The starting design is a nanobody that has no reliably predicted seat on its target, L-dopachrome isomerase from Streptophytina. All structures and binding verdicts here come from computed models of the interface, not from measurements.

Target: MPTLNLFTNIPVDAVTTSDILKDATKALSKIIGKPESYVMVVMHGGVPIVFAGTEAPAAFAEVISIGGLGQSVNAKLSSTIADILQTKLSIDSSRFYIKFFDSPRPFFGFNGTTF

Starting binder: QVQLVESGGALVQPGGSLRLSCAASGFTFRIRVVRWYRQAPGKEREWVAAISLRTGYTTYEDSVKGRFTISRDDARNTVYLQMNSLKPEDTAVYYCAARLASRSPVYDPSEDRHHWGQGTQVTVSS

Structure prediction before any mutation:
Amino acid sequence: MPTLNLFTNIPVDAVTTSDILKDATKALSKIIGKPESYVMVVMHGGVPIVFAGTEAPAAFAEVISIGGLGQSVNAKLSSTIADILQTKLSIDSSRFYIKFFDSPRPFFGFNGTTF
Amino acid sequence: QVQLVESGGALVQPGGSLRLSCAASGFTFRIRVVRWYRQAPGKEREWVAAISLRTGYTTYEDSVKGRFTISRDDARNTVYLQMNSLKPEDTAVYYCAARLASRSPVYDPSEDRHHWGQGTQVTVSS
């Protein structure tokens, strides 16, 4: 149930997208401490973004999880996802926002019901 | 004011090994990512490997995966490229490059955040 939703104004080809999805899945699983089978990563490339008045390369992300989030985990997720974006897409971490959402079980649906 | 100096390039036989070094000086705390590139005669410069100095995250170009390893020694402000199972097609000038952190999302095109070393020659030949 860890979910990463990624947006960037950089167009991302299929091979690079697959690499990012794979690496981000491993990172979420390892850092949050939940099985990869419950991890979802969504990638939105080529989305219009203005940050600080410019369309220079930028990204926004959301991480949603039922527990497993906190100051230490969130800092590690922030730096790890930023590094993936910087190495794969050349997006500076200074142009990347990531927001963390701790979800109560009843507010997260799966398999036709809630957790 | 970051400076990068490569070393360790040499002539080596096919199948041999070399370790390249990229020593950084200046405002090294600003270095976020270090990359190795190479340029063979008459060819475009190509990316080889990268390491984040923040997290240790590494990534490699497909043709060098399993043969090359990028690593770091923070105490010496040095990044290494260990090259094993060298082939004649690995012959090139190898460059390290650093990307500096910015403290602000405000884009300043006059800020120089890309820094390159002078290069070190690697030759793989009998």

Numbering runs sequentially along each chain, without an antibody scheme. Each step is compared with the parent, the best design so far.

## Step 1

Q: Tighter or looser binding after R32L/T59W?

A: Looser, by prediction. The binder trades a CDR1 charge for leucine and a small CDR2 side chain for tryptophan. Neither version is placed reliably, so contacts cannot explain the decline.

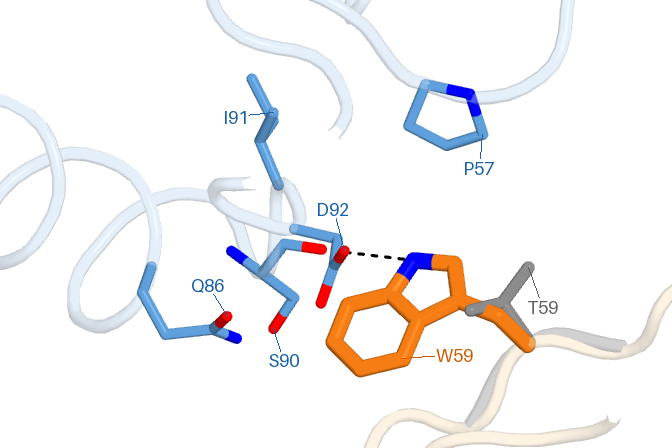
T59W near target Pro57, Gln86, Ser90, Ile91 and Asp92, with the parent overlaid on the new pose (old side chain gray, new orange, target blue). These views use one predicted model apiece and draw its polar contacts as dashes; the description keeps to bonds found in a majority of the models.

## Step 2

Q: Would T55N/S102Y be worth keeping?

A: No, predicted binding declines. With an amide in CDR2 and an aromatic ring in CDR3, the binder's position remains uncertain.

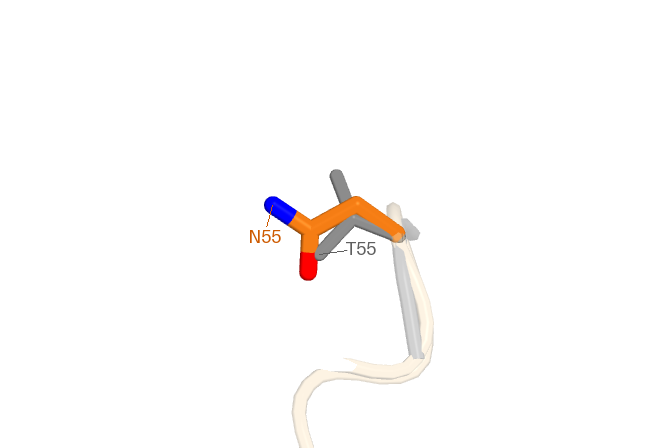
T55N, with the parent overlaid on the new pose and no target residue close enough to draw.

## Step 3

Q: Does T59H cost us anything in binding?

A: Yes, modelled binding weakens. Histidine puts a larger polar ring in place of the binder's CDR2 threonine, but there are no dependable contacts to interpret.

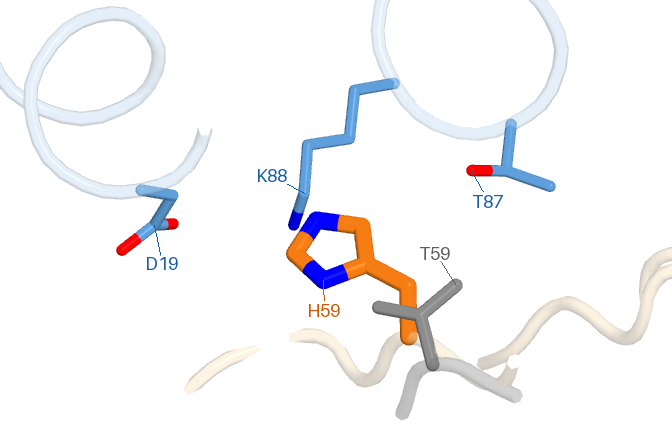
T59H with target Asp19, Thr87 and Lys88.

## Step 4

Q: Tighter or looser after R32D/T55N?

A: Looser, in the model. Reversing the CDR1 charge while placing asparagine in CDR2 still leaves the binder without a settled site.

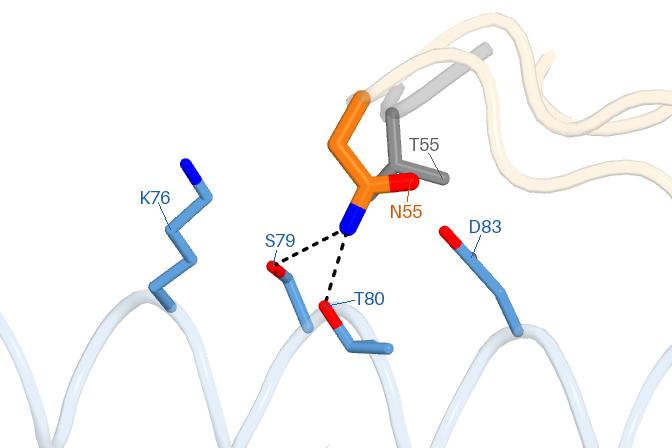
T55N with target Lys76, Ser79, Thr80 and Asp83.

## Step 5

Q: If R113A were adopted, would it be worth keeping?

A: No, computed binding falls. The binder gives up a long, positive CDR3 side chain, and its placement stays unresolved. The starting design remains the parent.

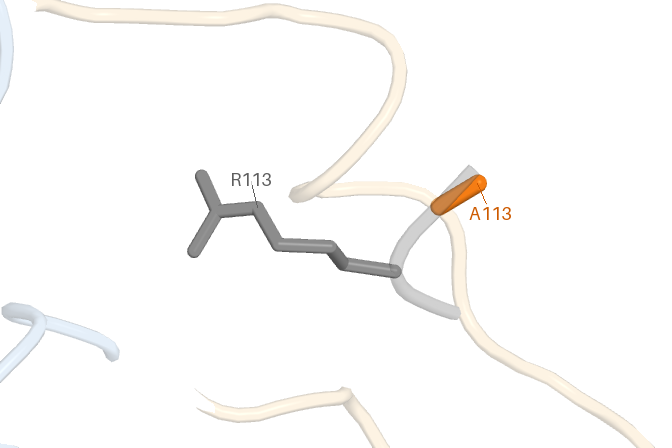
R113A, with the parent overlaid on the new pose and no target residue within drawing range.

## Step 6

Q: Does R99E cost any binding?

A: No, it brings a large predicted gain and becomes the parent. The previously unplaced binder now has a well-defined position, with Glu99 in CDR3 hydrogen-bonding to target Gln86 and resting against both Gln86 and Ser90. A carboxylate can accept hydrogen bonds from amides and hydroxyls, so it plausibly suits this polar patch, where a target helix gives way to a loop.

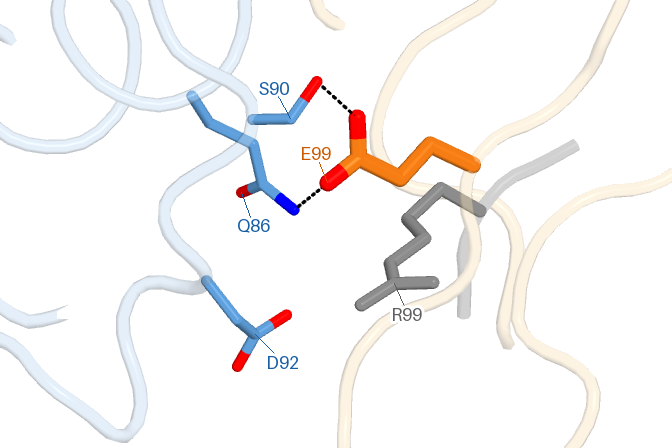
R99E with target Gln86, Ser90 and Asp92.

## Step 7

Q: Is binding tighter or looser with R32K/S52Y?

A: Far looser, by prediction. In the parent, binder Arg32 lies against target Gln86 and hydrogen-bonds to target Ser93, while binder Ser52 hydrogen-bonds to target Asp83. The variant no longer docks convincingly. Tyrosine may crowd the helix, or lysine may substitute poorly for arginine's broad tip, but the effects cannot be separated.

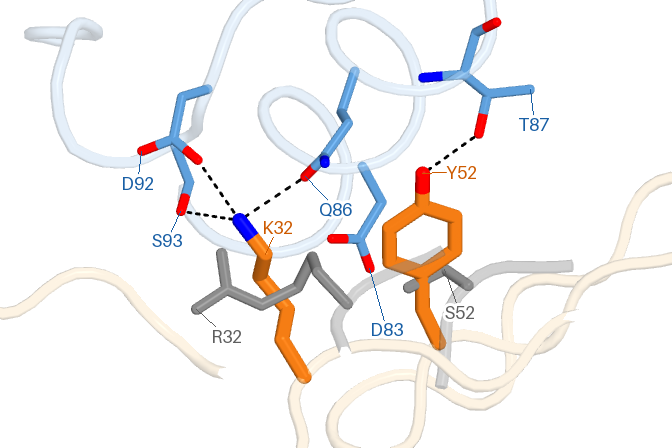
R32K/S52Y with target Asp83, Gln86, Thr87, Asp92 and Ser93.

## Step 8

Q: Is E99G worth adopting?

A: No, modelled binding drops sharply. Glycine removes the binder side chain that meets target Gln86 and Ser90, and the placement becomes uncertain again. This suggests that glutamate contributes something itself, beyond getting rid of arginine.

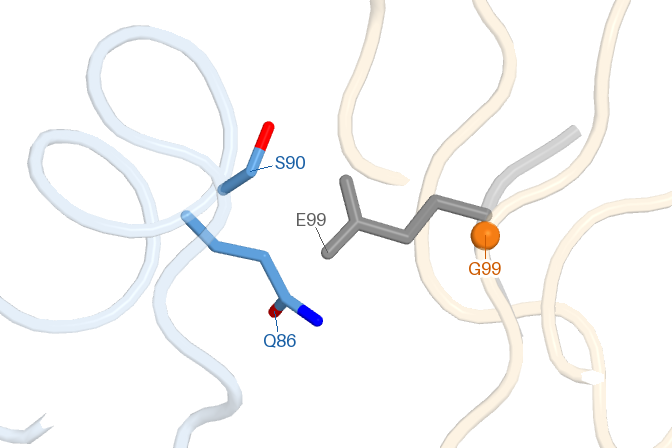
E99G with target Gln86 and Ser90.

## Step 9

Q: Is there a binding cost to R32D/E99D?

A: No real cost; predicted binding holds, and the parent stays. The binder's shorter Asp32 only grazes target Gln86 and Ser93, and its Asp99 only grazes target Gln86. Elsewhere, hydrogen bonds to target Asp83, Ser90 and Asp92 disappear, while binder Arg54 gains one to target Gln86. The contacts do not readily explain the tie, though retaining a negative charge at binder position 99 may matter.

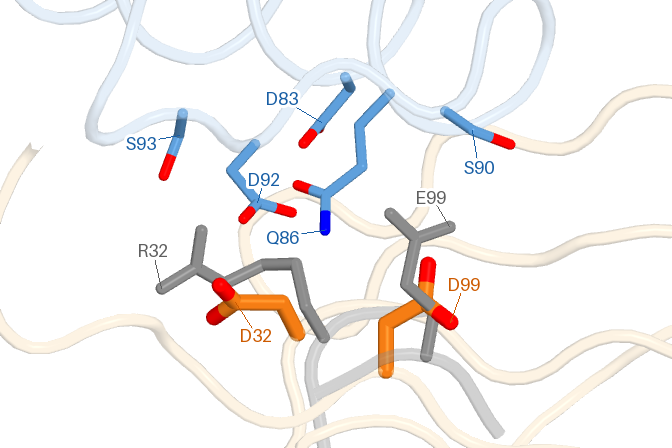
R32D/E99D with target Asp83, Gln86, Ser90, Asp92 and Ser93.

## Step 10

Q: Tighter or looser binding after S52A/L100V?

A: Much tighter in the model, and both substitutions carry forward. Binder Ala52 still sits against target Asp83, without serine's hydrogen bond. Binder Val100, like the leucine before it, just brushes target Gln86 and Asp92. Binder Tyr57 also loses contact with target Asp83, and binder Ser104 loses a backbone hydrogen bond to target Ser94. These losses do not account for the gain, and neither substitution can be credited alone.

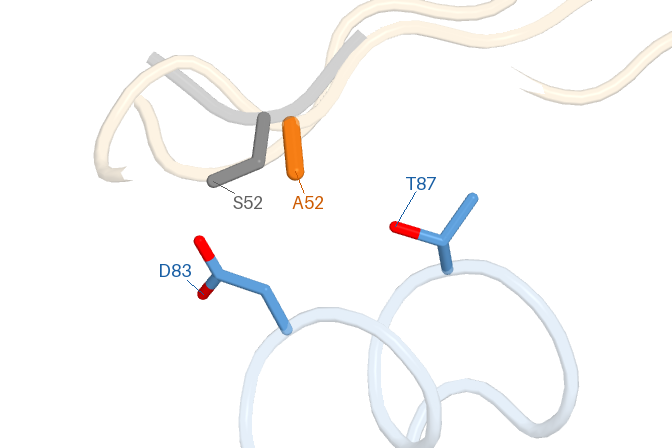
S52A with target Asp83 and Thr87.

## Step 11

Q: Would S102L/V106A be worth keeping?

A: Yes, predicted binding improves, making this the parent. Binder Leu102 keeps serine's backbone hydrogen bond and contact with target Asp92, and now also leans on target Arg95. Binder Ala106 lightly touches target Ala52, Thr54 and Arg95, where valine brushed only the first. Leucine may help by covering the nonpolar stretch of the arginine side chain, although the pair is tested together.

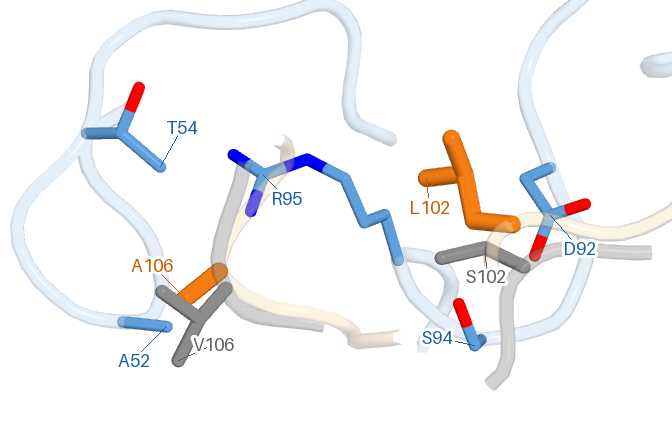
S102L/V106A with target Ala52, Thr54, Asp92, Ser94 and Arg95.

## Step 12

Q: Does T55P/Y107W cost us anything?

A: Yes, much of the computed binding is lost, along with any clear placement. In the parent, binder Thr55 nestles against target Ser79 and Asp83, bonding to the latter through both backbone and side chain, while binder Tyr107 rests on target Ala56. Proline has neither a backbone NH nor a hydroxyl to offer, and tryptophan may be too bulky. Either could be responsible.

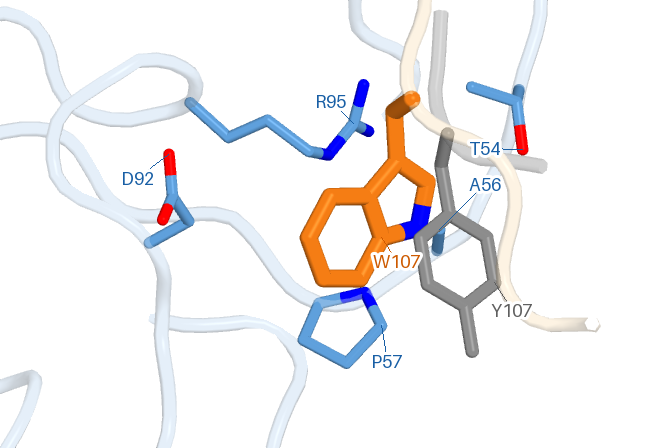
Y107W with target Thr54, Ala56, Pro57, Asp92 and Arg95, the variant overlaid on the parent's pose.

## Step 13

Q: Tighter or looser with Y57H?

A: Looser, by prediction. Binder Tyr57 in CDR2 hydrogen-bonds to target Asp23 and lies across it and target Ile84 and Thr87. Histidine touches target Asp23, Asp83 and Ile84, but loses the bond and the Thr87 contact, which binder Ala50 picks up. Tyrosine's longer reach and hydroxyl probably fit this helical surface better.

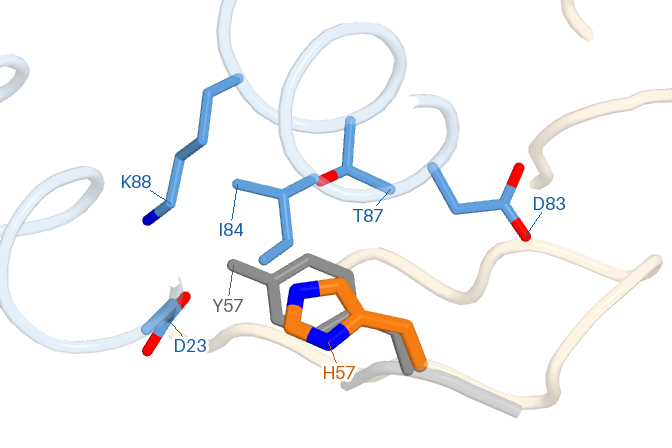
Y57H with target Asp23, Asp83, Ile84, Thr87 and Lys88.

## Step 14

Q: If T55H/L102G were adopted, would it earn its place?

A: No, modelled binding declines. Binder His55 hydrogen-bonds to target Ser79 and touches target Thr80, but gives up threonine's bonds to target Asp83. Binder Gly102 retains the backbone bond to target Asp92 without leucine's packing against that loop. Elsewhere, binder Ser104 regains its bond to target Ser94, and binder Arg54 loses one to target Ser93. Both substitutions remove plausibly useful contacts, so neither can be singled out.

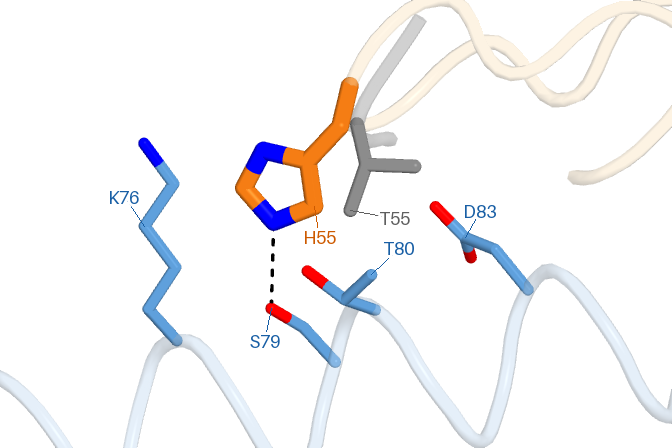
T55H with target Lys76, Ser79, Thr80 and Asp83.

## Step 15

Q: Does P105S/A106F carry a binding cost?

A: Yes, a large predicted one. In the parent, binder Pro105 fits against target Phe51 and Ser94 and makes a backbone hydrogen bond to target Arg95. The variant shifts: its Ser105 backbone bonds to target Lys88, and its Phe106 meets target Asp19. Bonds from binder Arg35 to target Thr87 and from binder Leu102 to target Asp92 vanish. Losing proline's rigidity, adding a bulky neighbor, or both may unseat CDR3.

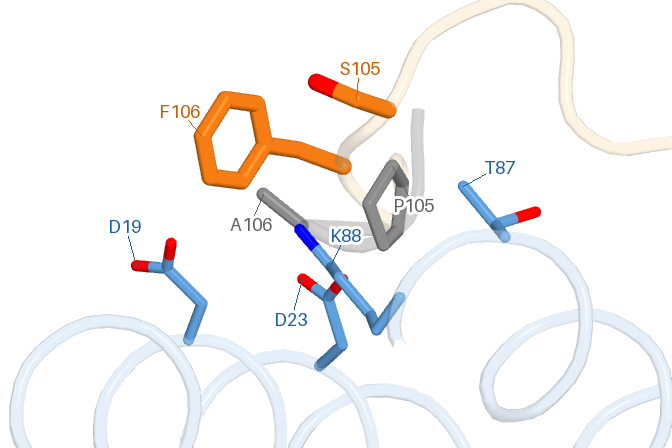
P105S/A106F with target Asp19, Asp23, Thr87 and Lys88, the parent overlaid on the new pose.

## Step 16

Q: Tighter or looser after R103K/A106V?

A: Neither, really; predicted binding is about level, and the parent stays. Binder position 103 makes no consistent target contact as arginine or lysine. Binder Val106 skims target Ala52 and drops alanine's faint contacts with target Thr54 and Arg95. Such peripheral positions probably tolerate conservative substitutions.

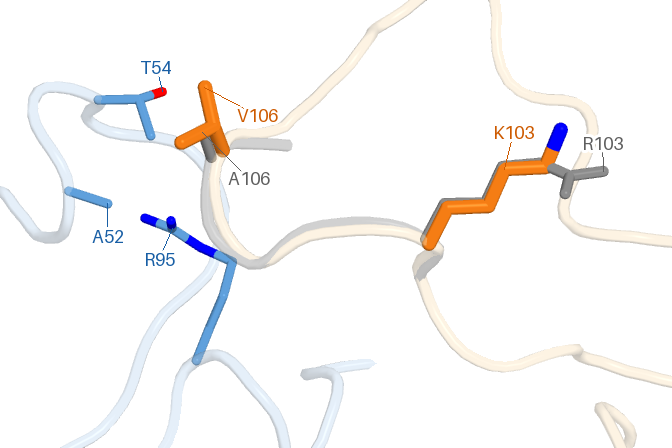
R103K/A106V with target Ala52, Thr54 and Arg95.

## What the predictions favor

The best design comes from step 11 and carries S52A/R99E/L100V/S102L/V106A. It has a confidently modelled interface and is predicted to bind far better than the start.

Final binder: QVQLVESGGALVQPGGSLRLSCAASGFTFRIRVVRWYRQAPGKEREWVAAIALRTGYTTYEDSVKGRFTISRDDARNTVYLQMNSLKPEDTAVYYCAAEVALRSPAYDPSEDRHHWGQGTQVTVSS

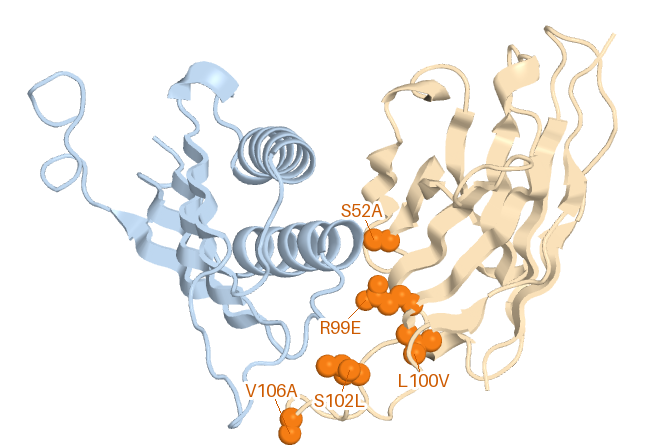
The final complex, with the target pale blue, the binder pale orange and side chains that differ from the start as orange spheres.

The predictions favor a binder that covers the target's helix from Ser79 to Lys88 and the loop beyond. The clearest preference is for an acidic side chain at binder position 99, where glutamate hydrogen-bonds to target Gln86 and Ser90 in the final model. Binder Arg32, Val33 and Arg35 also gather around target Gln86.

In CDR2, the models favor a small Ala52, a salt-bridging Arg54 and a hydrogen-bonding Thr55, all facing target Asp83. Binder Tyr57 offers its hydroxyl to target Asp23, and binder Thr59 bonds to target Lys88. In CDR3, nonpolar Leu102 and Pro105 and aromatic Tyr107 lie against the target's loops, while binder Arg113 forms a salt bridge with target Asp92.

The predictions argue most directly against arginine or glycine at binder position 99 and histidine at 57. Paired substitutions also suggest avoiding large rings at binder positions 52 and 106, and replacements for binder Thr55 or Pro105, though their individual effects remain uncertain.